Biochemist: The target is a GCN5-like N-acetyltransferase from Lactobacillales.

Target sequence: MQLKVNATNWQRSAAFAVRMQVFVRERGLALQDEFDDQDNDGTIYAVIYHNDEPVATGRFKQLDATTMRPGRIATLASQRGNGLGAKIIIALEQVGRQHGCTQSVIHSELTAQGFYAKLGYQPSGEPFSEDGVPCILLTKQLTPVID

Starting nanobody, numbered sequentially along the chain: QVQLQESGGGLVQAGGSLRLSCAASGNISSIDGFGWYRQAPGKERELVASISSLDLTYYADSVKGRFTISRDNAKNTVYLQMNSLKPEDTAVYYCAAGVADDAADGDVSGRYIRYWGQGTQVTVSS

Structural biologist: All structures and binding changes here are computational predictions, not experimental observations.

Biochemist: What does D107S in the binder's CDR3 do?

Structural biologist: D107 forms salt bridges with target R69 and R72. Computed binding is essentially unchanged, so the starting design remains our reference, the best so far. Serine only grazes target E130 and D131, and binder D105 loses a hydrogen bond. The contacts don't explain why these losses are tolerated.

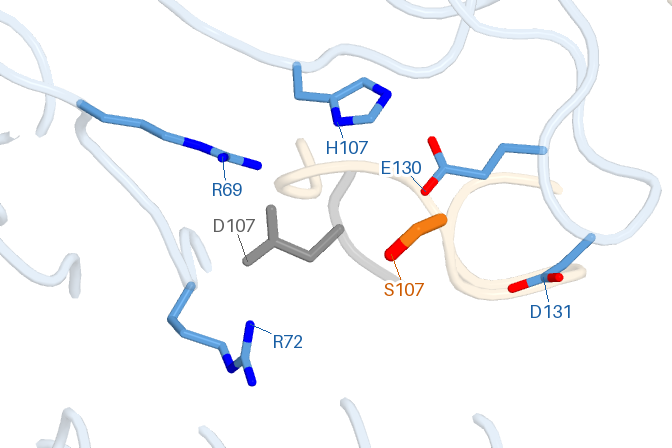
D107S near target R69, R72, E130 and D131, with the old side chain gray, the new one orange and target residues blue. These views use one predicted model apiece and draw its polar contacts as dashes; the description keeps to bonds found in a majority of the models.

Biochemist: And G98Y/S109K, both in CDR3?

Structural biologist: G98 brushes target T111, and S109 brushes target L29 and E109. The predicted effect is negative. Tyrosine rests against T111, lysine hardly reaches target D131, and binder D107 loses its bridge to target R69. Either substitution could be responsible.

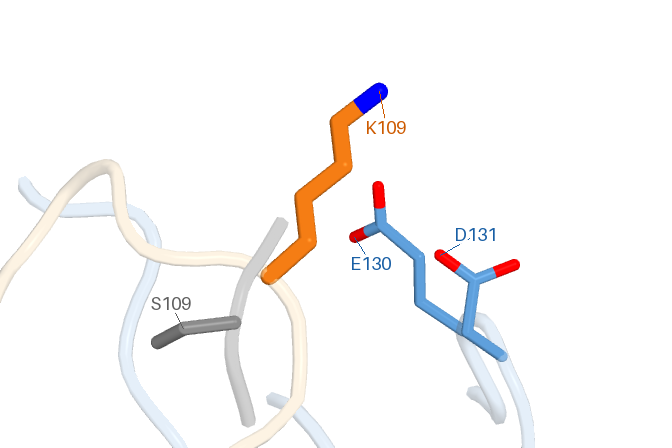
S109K near target E130 and D131, with the old binder overlaid on the new pose.

Biochemist: What about A103V, in the same loop?

Structural biologist: A103 lies against target I73 and F115. Computed binding goes up, making this the reference. Valine instead meets target V22, F23 and R80, while binder D102 trades its R80 salt bridge for hydrogen bonds with target T75. The branched, nonpolar side chain probably suits the hydrophobic V22 and F23 patch.

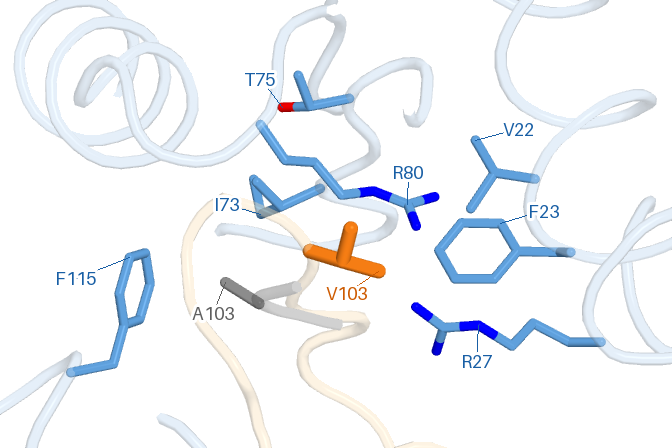
A103V among target V22, F23, I73, T75, R80 and F115.

Biochemist: How does G33Y in CDR1 fare?

Structural biologist: G33 makes faint contact with target T111. Computed binding goes down sharply, and the binder can't be placed reliably. There may be no room for a ring, or the loop may need glycine's flexibility.

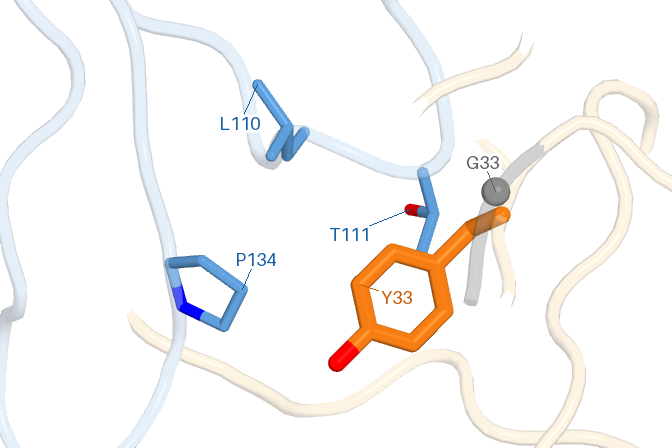
G33Y with target L110, T111 and P134.

Biochemist: What happens with G110V in CDR3?

Structural biologist: The G110 backbone hydrogen-bonds to target E109. The predicted effect is strongly negative. Valine finds no consistent partner, and neighbouring binder R111 loses contacts with target F23, R27 and E34. Glycine likely permits a backbone shape that valine resists.

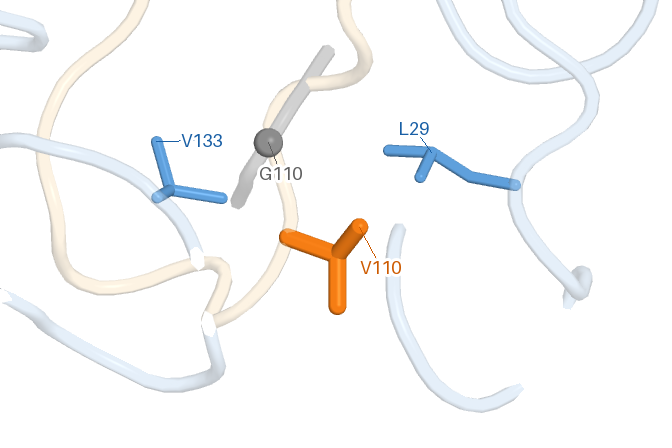
G110V near target L29 and V133, with the old binder overlaid on the new pose.

Biochemist: And L56I/V103Y?

Structural biologist: L56, in CDR2, contacts target L110, Q113, P127 and I136; V103 contacts target V22, F23 and R80. Computed binding goes down. Isoleucine loses I136, and tyrosine only skims valine's patch. The ring may be too bulky, though its effect isn't isolated.

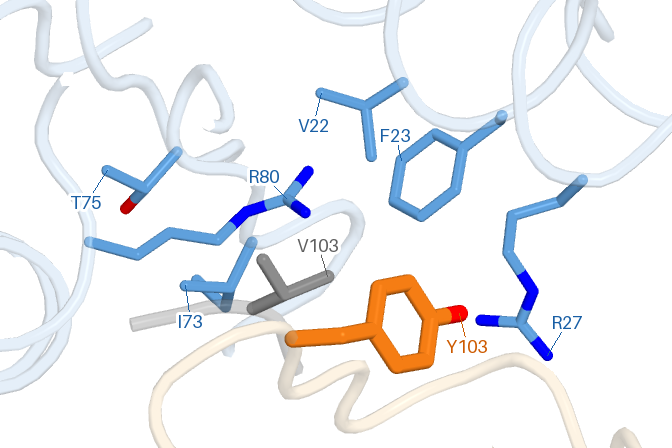
V103Y beside target V22, F23, R27 and I73.

Biochemist: What does D32Y do in CDR1?

Structural biologist: D32 lightly touches target T111, G114 and F115. Here the predicted effect is negative. Tyrosine packs against G114 and F115 and hydrogen-bonds to target K118, but binder A100 loses F115 and binder D102 loses its backbone pairing with target T75. The new contacts seem to come at CDR3's expense.

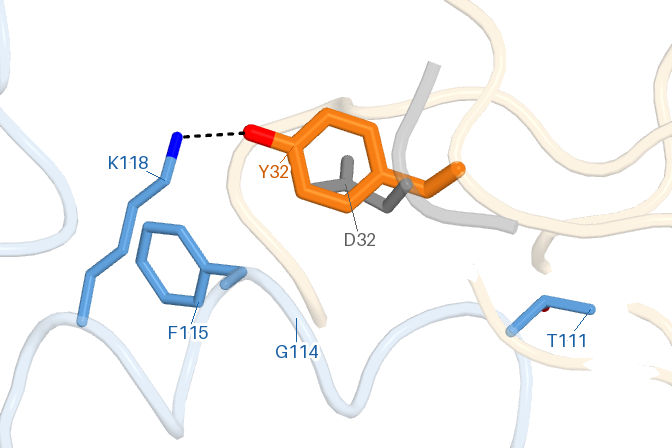
D32Y with target T111, G114, F115 and K118.

Biochemist: And S52V in CDR2?

Structural biologist: S52 sits against target L110 and hydrogen-bonds to target Q113. Computed binding goes down steeply, with no dependable model of the complex. Valine removes the hydroxyl and adds bulk, so this spot may prefer something small and polar.

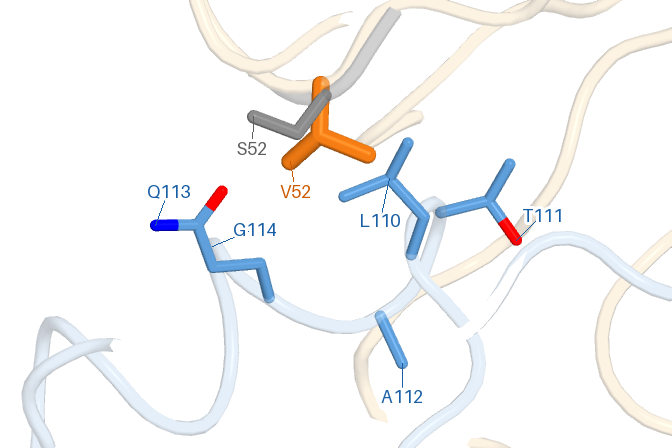
S52V overlaid on the earlier pose, beside target L110 through G114.

Biochemist: What about G98I?

Structural biologist: G98 has only its glancing contact with target T111. The predicted effect is positive, so the reference now carries G98I/A103V. Isoleucine itself just brushes target E109 and T111. Binder D32, S52 and L54 gain packing against target F115, T111 and G114, respectively, although S52 loses its hydrogen bond. The benefit may be indirect, through repositioned loops.

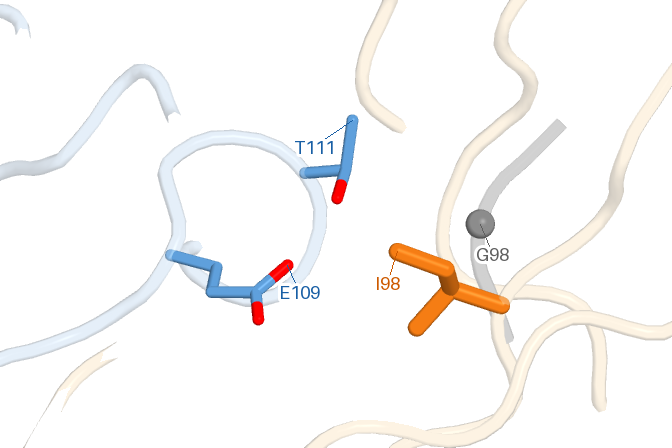
G98I beside target E109 and T111.

Biochemist: How does L54H/V103M compare?

Structural biologist: L54, in CDR2, rests on target Q113 and G114, and V103 on target V22 and F23. The predicted effect is large and negative. Histidine keeps only Q113, while methionine meets target V22, R27 and R80 but loses F23. Poorer fit at either site could contribute.

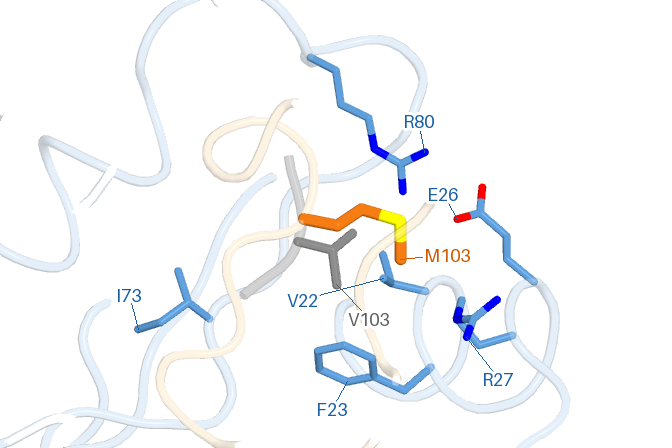
V103M among target V22, F23, R27 and R80.

Biochemist: And F34M in CDR1?

Structural biologist: F34 scarcely reaches target T111. Computed binding goes down. Methionine is equally peripheral, so its contacts explain little; perhaps the ring supports the nanobody's own structure.

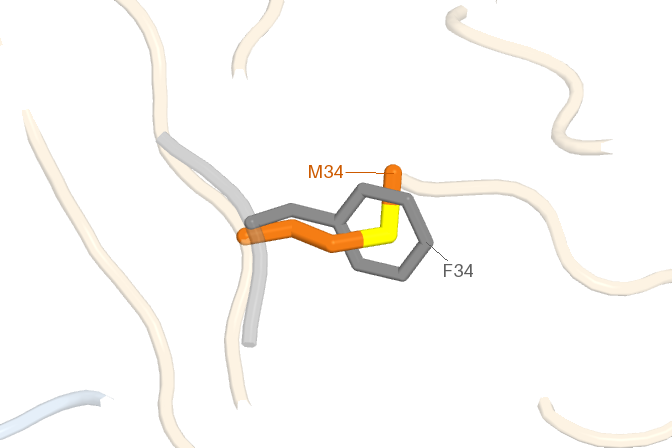
F34M, with no target residue close enough to draw.

Biochemist: What about the pair F34M/A104M?

Structural biologist: F34 again grazes target T111, while A104 in CDR3 packs against target I73 and shares a backbone hydrogen bond with it. Computed binding goes down a long way. M104 keeps those contacts and adds target G85, I89, F115 and Y116, yet the pair fares worse than F34M alone. The extra packing doesn't account for that.

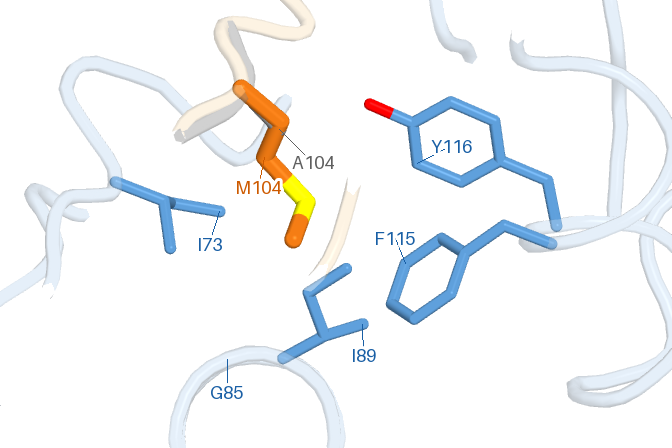
A104M among target I73, G85, I89, F115 and Y116.

Biochemist: And S52Q/Y58S, both in CDR2?

Structural biologist: In the reference, S52 contacts target T111, and Y58 lies on target P134. The predicted effect is strongly negative. Glutamine hydrogen-bonds to the target backbone at L110, Q113 and G114, but serine loses P134 and binder L54 loses its packing. Lost nonpolar contact may outweigh the new bonds, though the substitutions can't be separated.

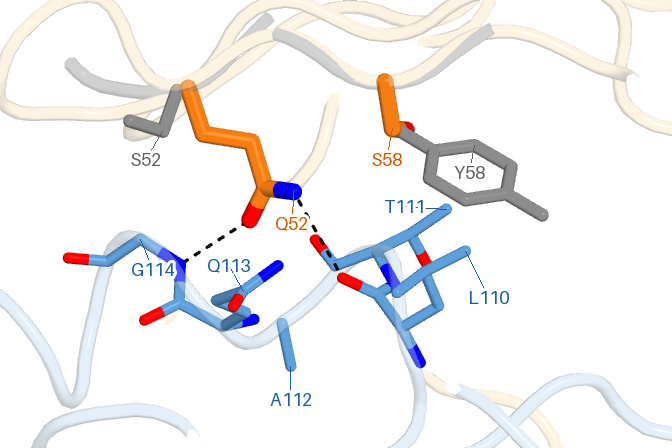
S52Q/Y58S near target L110 through G114, with the old binder overlaid on the new pose.

Biochemist: What does A104M/R114Y do?

Structural biologist: A104 holds target I73, and R114, also in CDR3, forms a salt bridge with target E109. Computed binding goes up, and both substitutions join the reference. Methionine again reaches the largely hydrophobic pocket around target I89, F115 and Y116. Tyrosine hydrogen-bonds to target E109 and T111, and binder S52 regains its bond to target Q113. Methionine makes the same contacts alongside F34M, so filling the pocket is apparently not enough, and neither substitution earns sole credit.

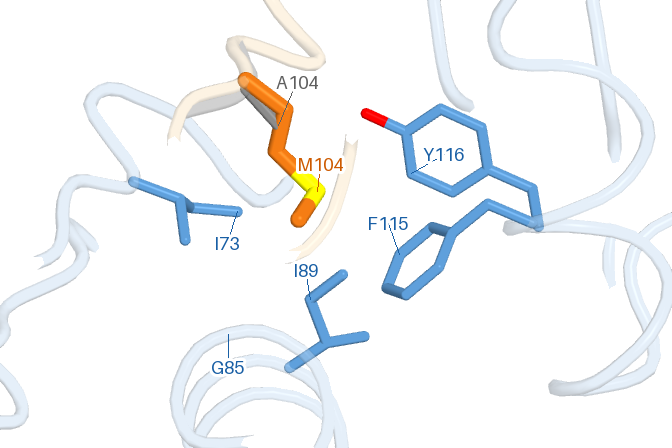
A104M with target I73, G85, I89, F115 and Y116.

Biochemist: How about D101N/S109D in CDR3?

Structural biologist: D101 hydrogen-bonds to the target backbone from G83 through A86, and S109 to target E130. Computed binding goes down sharply. Of those bonds, asparagine keeps only the one to A86, and D109 has no stable contact. Backbone NH groups at a helix's start favor a negative charge, which asparagine lacks, and E130 may repel D109. Either could matter.

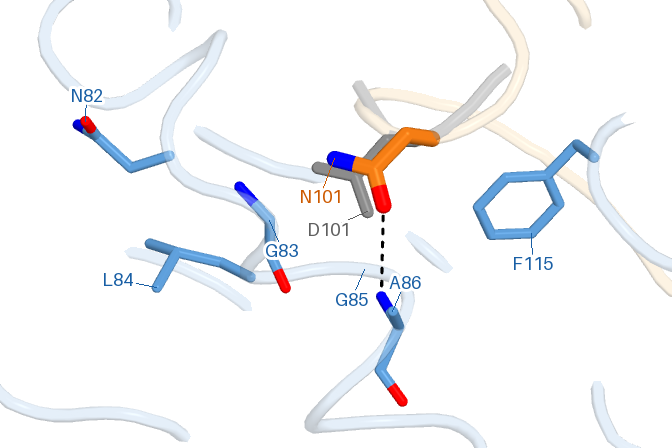
D101N beside target N82 through A86 and F115.

Biochemist: And I113R in CDR3?

Structural biologist: I113 leans on target E26 and R27. The predicted effect is heavily negative. Arginine forms a salt bridge with E26 but approaches target R27 and R80, whose positive charges probably outweigh that attraction.

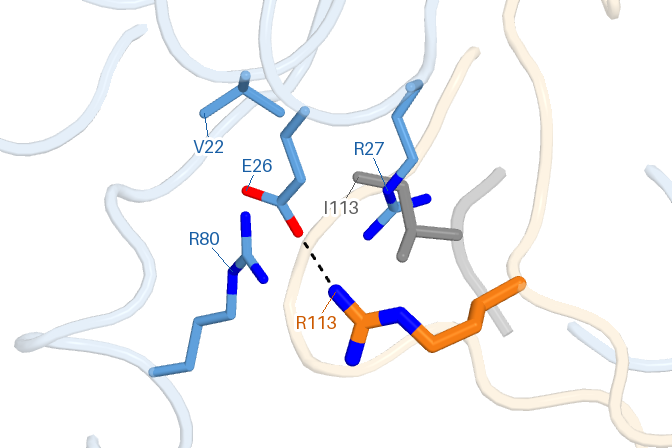
I113R near target V22, E26, R27 and R80.

Biochemist: What happens with S109Y?

Structural biologist: S109 has its hydrogen bond to target E130. Computed binding goes down, even though tyrosine contacts target E130, D131, V133 and C135 and hydrogen-bonds to D131. Binder L56 loses target P127, but the contacts offer no clear explanation.

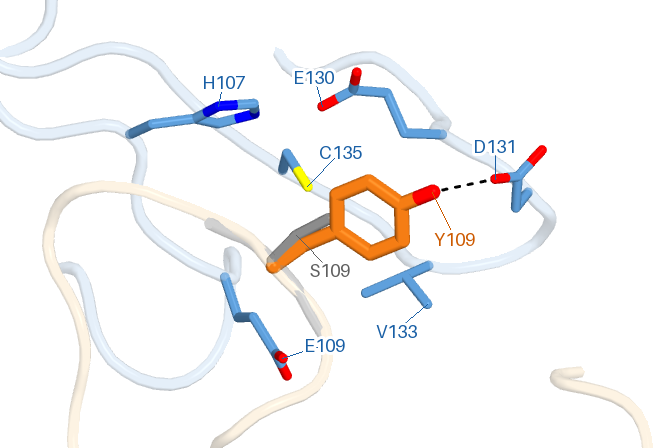
S109Y among target E130, D131, V133 and C135.

Biochemist: Which design is best overall?

Structural biologist: The one carrying G98I/A103V/A104M/R114Y, with computed binding far above the start and a confidently modelled interface.

Its sequence: QVQLQESGGGLVQAGGSLRLSCAASGNISSIDGFGWYRQAPGKERELVASISSLDLTYYADSVKGRFTISRDNAKNTVYLQMNSLKPEDTAVYYCAAIVADDVMDGDVSGRYIYYWGQGTQVTVSS

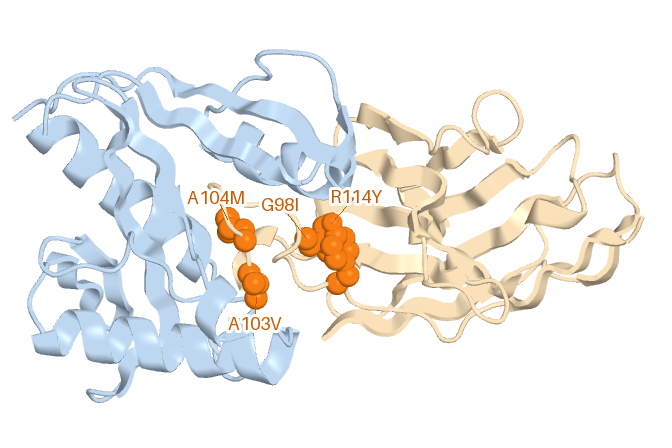
The final complex, with the target pale blue, the binder pale orange and the substituted side chains as orange spheres.

Biochemist: So what does this target want from a binder?

Structural biologist: The predictions favor an interface carried by CDR3. Its acidic D101 meets the target backbone at G83 through A86, and its D105 pairs with target R72, while D107's charge appears dispensable in the starting design. They favor nonpolar side chains at binder I98 and at V103, against target V22 and F23. Binder M104, in the hydrophobic pocket, is favored together with Y114, which hydrogen-bonds to target E109 and T111. CDR2 adds a small, polar S52 and packing from L54, L56 and Y58 around target Q113 and P134.

They also favor keeping binder G33, G110 and S109 small and F34 aromatic, and avoiding positive charge at binder position 113, near target R27 and R80. Extra contacts from a larger side chain don't by themselves raise predicted binding.